# Side-chain swaps in a minibinder against an Acetobacter mobilization protein

The target was the mobilization protein from Acetobacter.

Target sequence: MRRDVAERLLDAEAEVERAELRVRLAQAKAEQARCRVEKLRARTQRNEARRKIVLGSVILLAPPEAYEEVLSELLPLMRESDRALVTSSSEGDNHRRDTQRKAILGGAFITAARDRGDFRELLNTLIRCLERPHDIALFKGWTL

Starting binder sequence: MDEDDEFFAEQEEAVRRLARQGSVRSLRILLAFLTALFEDPDSDEAHRVIDLAERLIEEAERR

The two are predicted to dock like this:
């Protein structure tokens, strides 16, 4: 069966249009996947920050003598500005500054626990003593 | 064994692990935290953990 040039041109044009649609659909799917990755990364970062704040909160519950001993070991692991914030008076502080102190303490504690077995035991003990369900859930399956 | 028994057994083992590392300072820190964090530090179970830590600290200080 012979087809004229006009029919072959129309067929070729239709093939191009279908291919272009397939590319647009693939691009849409790739963008959806990228957005899912971004959301998962953001969730991971939020959970990491929350863990530090929870640990810092528990450290602040220590009796003053024990707190000062832990703090003396954590201070060298902090940046100078972070040390200034942690050692300054908390009296009259707003919620944001209190949260920053907790995050700095918790972060330094995790860093120490990665390097020292004694701090790893302290960290695991503090996690076992968590009472609030959402705090407990933050550490389920989490390891150093 | 109920969940409370498992909890206190885990704390006793943590105390023994720290004692084996030889760090009296870290053991004192752990004891202070446990005393502050136990819901009922006067319970028989809490006393056993606290007494264990105090004995191991005394033994380490004699060395």
């Amino acid at each position: 069966m012979r087809r004229d040039v006009a029919e072959r041109l129309l067929d070729a044009e239709a093939e191009v249009e279908r291919a272009e649609l397939r590319v647009r659909l693939a691009q849409a799917k790739a963008e959806q996947a990228r957005c899912r990755v971004e959301k998962l990364r953001a969730r991971t970062q939020r959970n990491e920050a929350r863990r530090k704040i929870v640990l810092g909160s528990v450290i602040l519950l220590a009796p003053p003598e024990a707190y000062e001993e832990v703090l003396s070991e954590l201070l060298p692991l902090m940046r100078e500005s972070d040390r200034a914030l942690v050692t300054s008076s908390s009296e009259g502080d707003n919620h944001r500054r209190d949260t920053q102190r907790k995050a700095i303490l918790g972060g330094a504690f995790i860093t120490a626990a990665r390097d020292r077995g004694d701090f790893r035991e302290l960290l695991n003990t503090l996690i076992r003593c968590l009472e609030r369900p959402h705090d407990i859930a933050l550490f389920k399956g989490w390891t150093l | 064994m109920d969940e409370d028994d498992e909890f206190f057994a885990e704390q006793e083992e943590a105390v023994r692990r720290l004692a084996r590392q030889g760090s009296v300072r870290s053991l004192r820190i752990l004891l202070a935290f446990l005393t502050a964090l136990f819901e009922d530090p006067d319970s028989d179970e809490a006393h056993r953990v606290i007494d264990l830590a105090e004995r191991l600290i005394e033994e380490a200080e004699r060395r």

All structures and effects on binding described here were computed by structure prediction, not measured in a laboratory.

## Step 1: F7Y+L34M

In the starting binder, the initial working design, Phe7 of helix 1 lay against the target's Arg128 and Cys129, and Leu34 of helix 2 against its Thr125. Swapping both was predicted to destabilize the complex severely. No reliable placement emerged, leaving it unclear whether the added hydroxyl or the more flexible methionine was responsible.

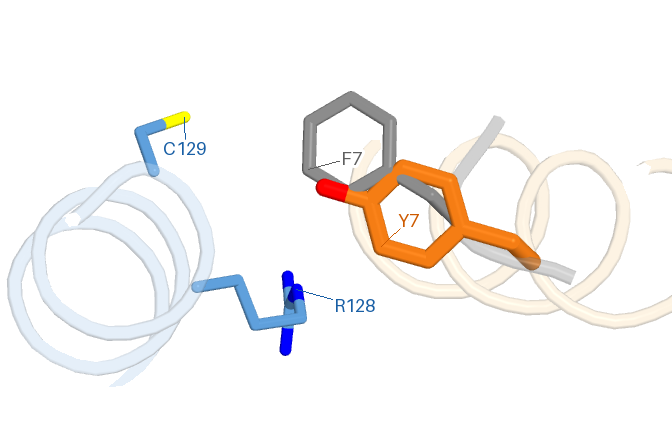
F7Y laid onto the earlier pose near Arg128 and Cys129, with the old side chain gray, the new one orange and target residues blue. Here and below, any dashes link polar atoms that lie close in one sampled model; some don't hold up in repeat predictions, and the text doesn't count them.

## Step 2: L18E+A36K

The binder's Leu18 (helix 1) touched the target's Asp118 and Glu121, while Ala36 (helix 2) met its Pro63. The variant underperformed badly in silico and could not be docked with confidence. Glutamate may have been repelled by the acidic pair, or lysine may have crowded the proline.

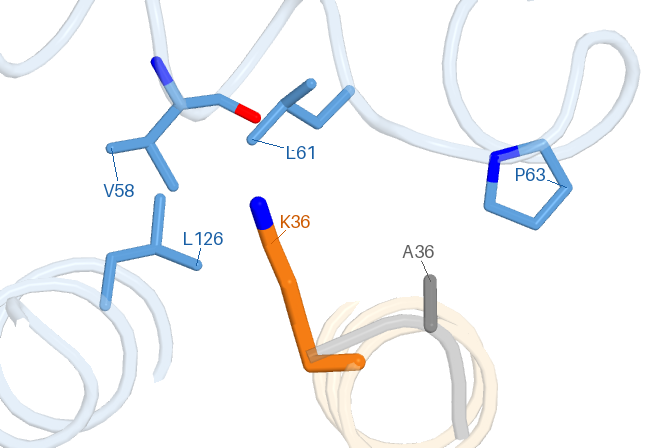
A36K laid onto the earlier pose, with target Val58, Leu61, Pro63 and Leu126.

## Step 3: Q11D+L37A

Gln11, in the binder's first helix, hydrogen-bonded to the target's Arg128, and Leu37, in the second, covered its Val58 and Cys129. Together the swaps were predicted to destabilize the complex. Asp11 formed a salt bridge with Arg128, but Ala37 no longer reached Val58, a loss of nonpolar contact that may have outweighed the charge pairing.

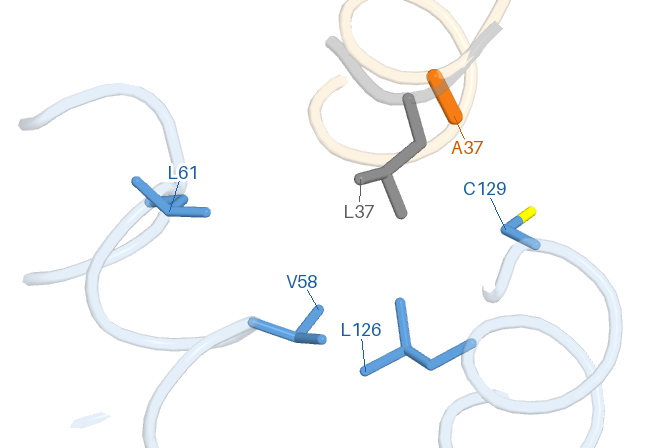
L37A with target Val58, Leu61, Leu126 and Cys129.

## Step 4: A32R+L34Y

On binder helix 2, Ala32 rested against the target's Pro63 and Leu34 against its Thr125. The pair underperformed in silico. Arg32 met Glu65 and Ala66 instead and Tyr34 kept Thr125, while binder Gln11 lost Arg128. The extra bulk may have shifted the binder's seating.

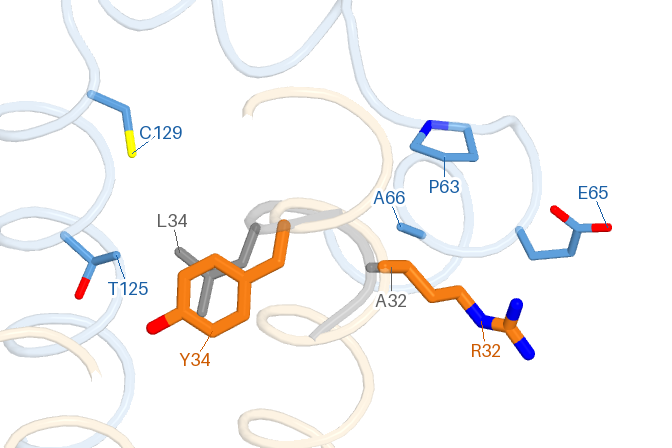
A32R+L34Y with target Pro63, Glu65, Ala66, Thr125 and Cys129.

## Step 5: L37G

This swap removed the binder side chain that spanned the target's Val58 and Cys129. The predicted destabilization was large, and no dependable binding arrangement remained. Glycine offers no nonpolar side chain and favors helices poorly, so both packing and the end of helix 2 probably suffered.

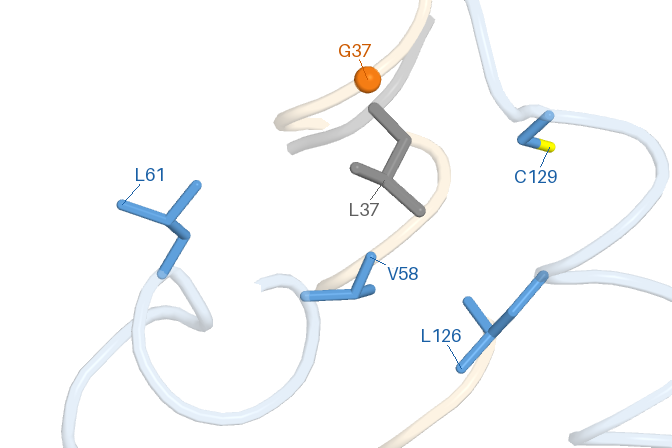
L37G with target Val58, Leu61, Leu126 and Cys129.

## Step 6: F8Y+L37A

The binder's Phe8, in helix 1, had no consistent target partner, whereas Leu37 touched target Val58 and Cys129. In silico, the variant underperformed the working design. Tyr8 stayed out of the interface and Ala37 again reached only Cys129. The shortened side chain was the likelier cause, consistent with steps 3 and 5.

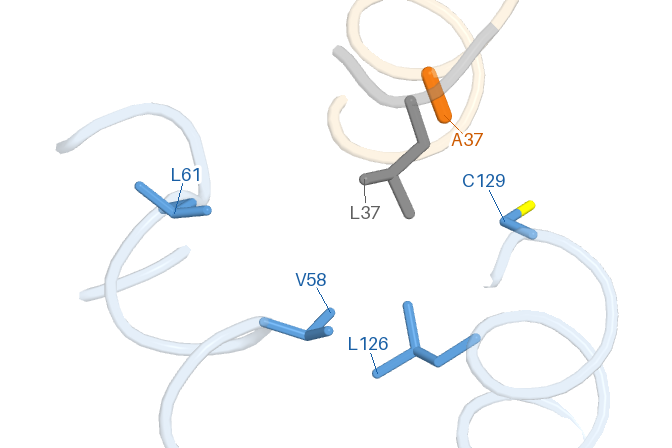
L37A with target Val58, Leu61, Leu126 and Cys129.

## Step 7: Q21R

Gln21 of binder helix 1 touched the target's Gly117 and hydrogen-bonded to the backbone of its Asp118. Arginine was predicted to destabilize the complex. It contacted both residues but lost the hydrogen bond and brought positive charge near target Arg120, which suggested that a neutral amide suited this site better.

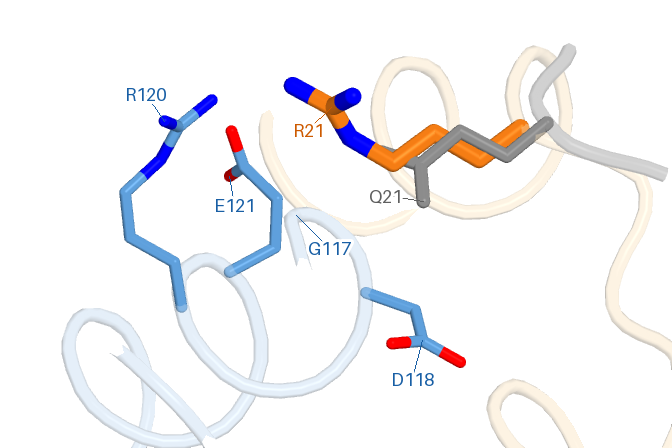
Q21R with target Gly117, Asp118, Arg120 and Glu121.

## Step 8: A32G+E54R

The binder's Ala32 sat against the target's Pro63, and Glu54, in helix 3, made no lasting target contact. This variant outperformed the starting binder in silico and became the working design. Gly32 only grazed Pro63 and Ala66, and Arg54 remained outside the interface. The contacts did not explain the gain, and neither swap could be credited alone.

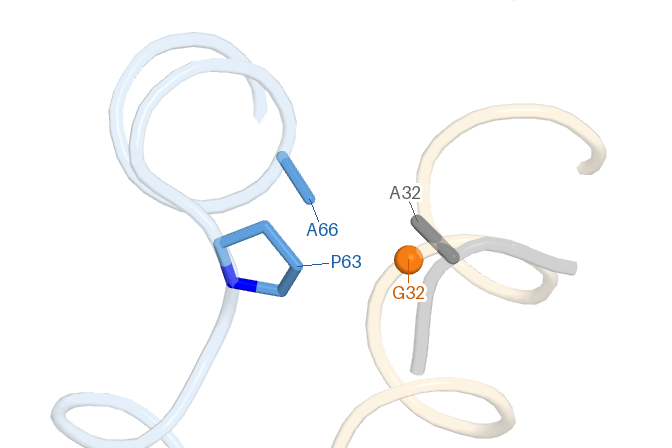
A32G with target Pro63 and Ala66.

## Step 9: S26R+F33V

In binder helix 2, Ser26 hydrogen-bonded to the target's Asp118, and Phe33 nestled among its Ile59, Ala62, Val70 and Leu126. Replacing both was predicted to destabilize the complex greatly, and the binder's position became uncertain. Arginine may have been too long for the serine site, and valine too small for the hydrophobic pocket.

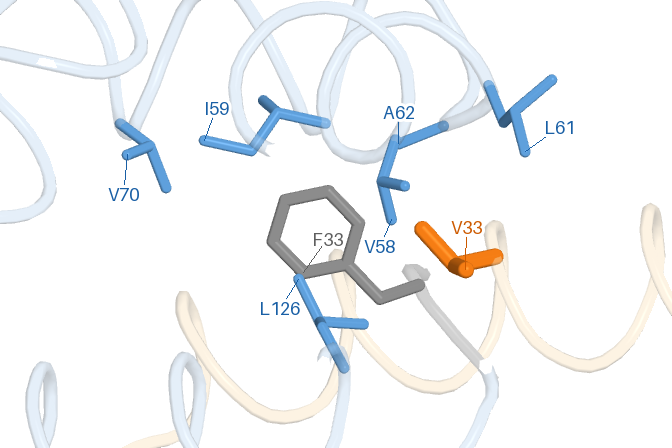
F33V with target Val58, Ile59, Leu61, Ala62, Val70 and Leu126.

## Step 10: L18K+E39R

The binder's Leu18 bordered the target's Asp118 and Glu121, and Glu39, in a loop, lay near the like-charged target Glu131. The combination underperformed in silico. Lys18 formed a salt bridge with Glu121 and Arg39 touched Glu131, but the binder's hydrogen bond from Gln11 moved from Arg128 to Thr125. Helix 1 may have been displaced despite the complementary charges.

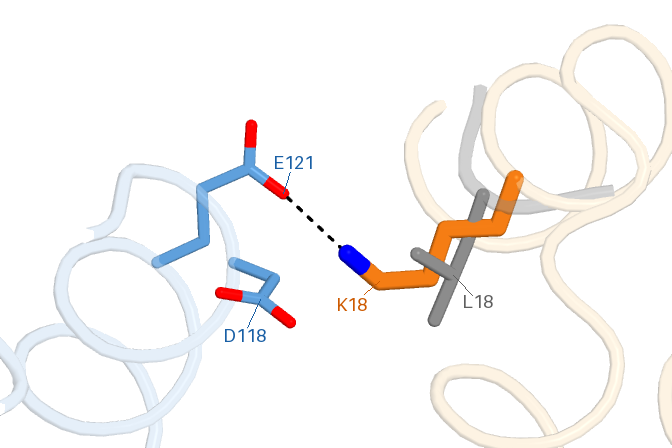
L18K with target Asp118 and Glu121, the old binder laid onto the new pose.

## Step 11: R25Y

Arg25, in binder helix 2, hydrogen-bonded to the target's Ser72 and formed a salt bridge with its Glu73. Tyrosine underperformed by a wide margin in silico. Its ring lay against Glu69 and Glu73 but reproduced neither polar interaction, suggesting that this acidic patch favored positive charge.

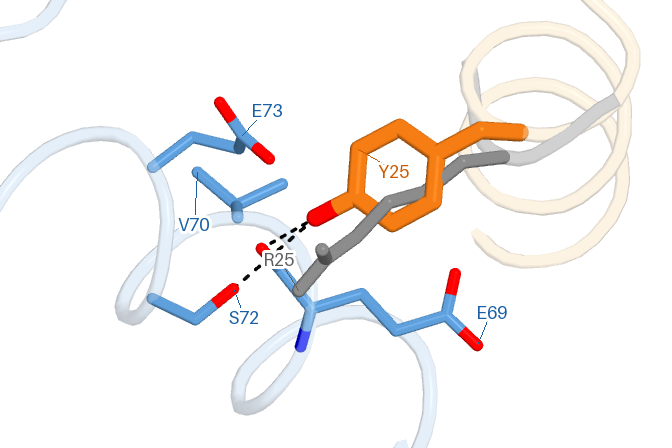
R25Y with target Glu69, Val70, Ser72 and Glu73.

## Step 12: L18A+R28Y

The binder's Leu18 contacted target Asp118 and Glu121, while Arg28 of helix 2 formed a salt bridge with target Glu69. A large destabilization was predicted, with no trustworthy model of the complex. The loss of leucine's bulk, arginine's charge or both could have accounted for it.

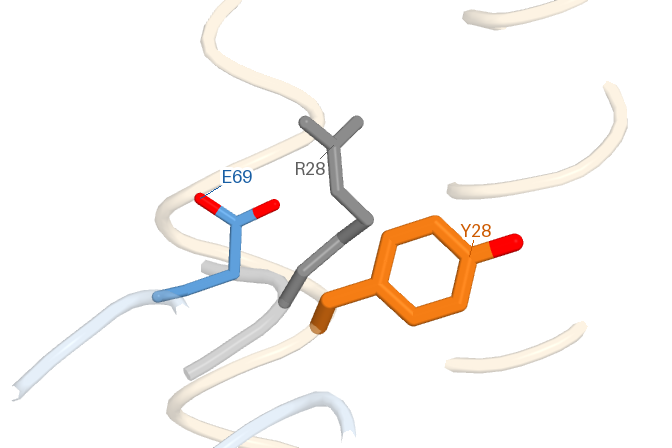
R28Y with target Glu69.

## Step 13: R25N+G32L

Binder Arg25 engaged the target's Ser72 and Glu73, and Gly32 just brushed its Pro63 and Ala66. In silico, these swaps underperformed heavily. Asn25 hydrogen-bonded to Glu73 but could not supply the salt bridge. Leu32 met Glu65 and Ala66, and binder Leu37 lost Val58. Lost charge, as in step 11, and added bulk, as in step 4, were both plausible causes.

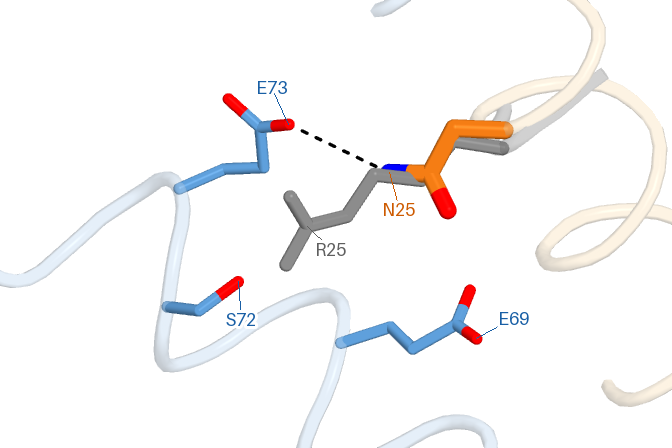
R25N with target Glu69, Ser72 and Glu73.

## Step 14: R17Y

Arg17 of binder helix 1 formed a salt bridge with the target's Glu121, although it also lay near the positive Arg128. The swap was predicted to destabilize the complex sharply. Tyr17 touched Gly117 and Glu121, but the salt bridge disappeared, along with hydrogen bonds from binder Gln11 and Gln21. The charge pair apparently mattered more than the nearby repulsion.

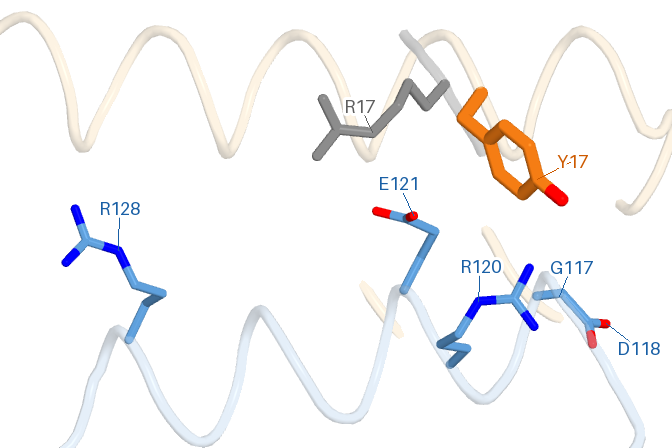
R17Y with target Gly117, Asp118, Arg120, Glu121 and Arg128.

## Step 15: F33V

Here the binder's Phe33, surrounded by target Ile59, Ala62, Val70 and Leu126, was changed alone. Valine underperformed in silico. It kept Leu126 but traded the other partners for Val58 and Leu61, probably leaving the pocket underfilled. The loss was smaller than in step 9, implying that S26R had added harm there.

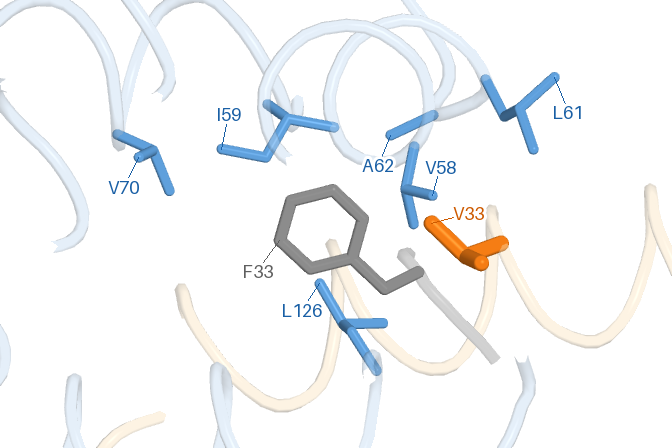
F33V with target Val58, Ile59, Leu61, Ala62, Val70 and Leu126.

## Step 16: E10D+Q11N

Both binder residues faced the target's Arg128, Glu10 through a salt bridge and Gln11 through a hydrogen bond. Shortening them was predicted to stabilize the complex, and the pair joined the working design. Asp10 touched Arg128 without the salt bridge, while Asn11 kept the hydrogen bond. Shorter side chains may have cost less to immobilize, but the contacts showed no clear reason for the gain.

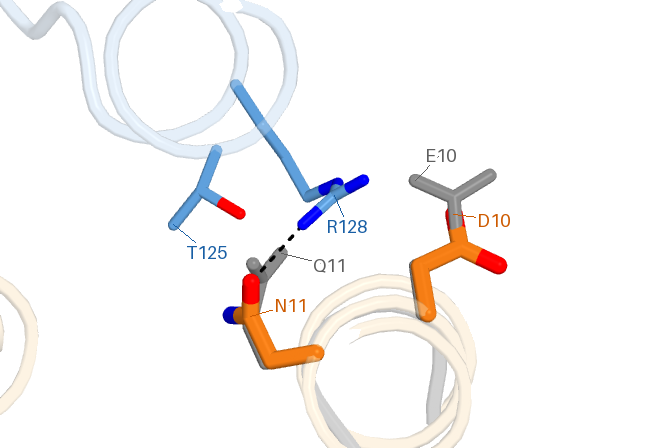
E10D+Q11N with target Thr125 and Arg128.

## Step 17: L30W

Leu30, in the middle of binder helix 2, lay against the target's Leu122 and Thr125. Tryptophan was predicted to destabilize the complex substantially. It kept both partners and added a hydrogen bond to Thr125, while binder Gln21 lost its packing against Asp118. These changes explained little, although the large ring may have strained the fit.

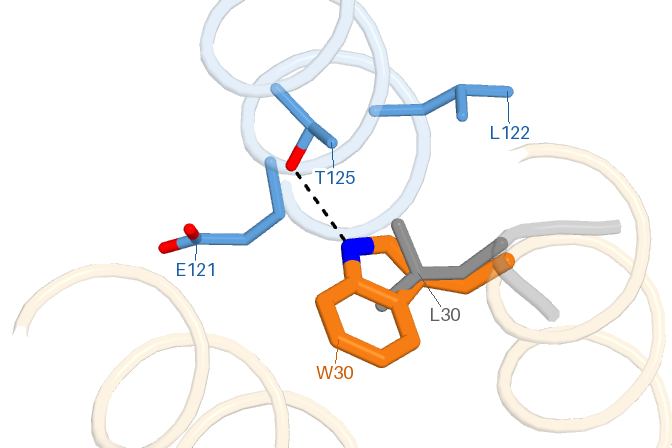
L30W with target Glu121, Leu122 and Thr125.

## Step 18: E39K

The binder's loop residue Glu39 still lay near the target's Glu131. Lysine outperformed it in silico and was carried forward. Lys39 touched Glu131 without a salt bridge, and binder Phe33 gained contact with target Leu122. Relief of charge repulsion was the likely benefit, which suggested that L18K had been the liability in step 10.

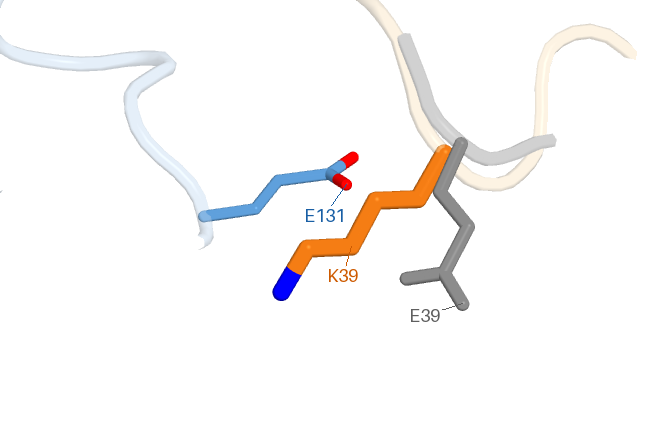
E39K with target Glu131.

## The final design and the target's preferences

The best design carried E10D+Q11N+A32G+E39K+E54R. It far outperformed the starting binder in silico, and its interface was predicted with confidence.

Final binder sequence: MDEDDEFFADNEEAVRRLARQGSVRSLRILLGFLTALFKDPDSDEAHRVIDLARRLIEEAERR

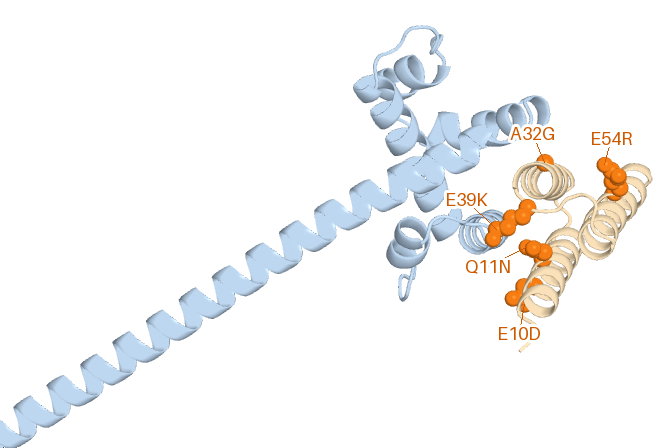
The final complex, with the target pale blue, the binder pale orange and side chains that differ from the start as orange spheres.

The predictions favored a hydrophobic core on binder helix 2. Phe33 supplied a large ring for the target pocket around Ile59, Ala62, Phe109, Leu122 and Leu126, Leu37 spanned Val58 and Cys129, and Leu30 fitted against Leu122 and Thr125. Binder Ile29 also lined this core but was never varied.

Around the core, they favored binder arginines at 17 and 25, opposite target Glu121 and Glu73, and lysine at 39, opposite Glu131. Neutral Gln21 suited the backbone of target Asp118, and the short polar pair Asp10 and Asn11 suited target Arg128. Support for binder Phe7, Leu18, Ser26, Arg28, Leu34 and a small residue at 32 came only from combined swaps and was less certain.

The predictions argued against shrinking binder positions 33 or 37, placing tryptophan at 30, removing the positive charge at 17 or 25, adding one at 21, or leaving an acidic residue at 39 beside the target's Glu131.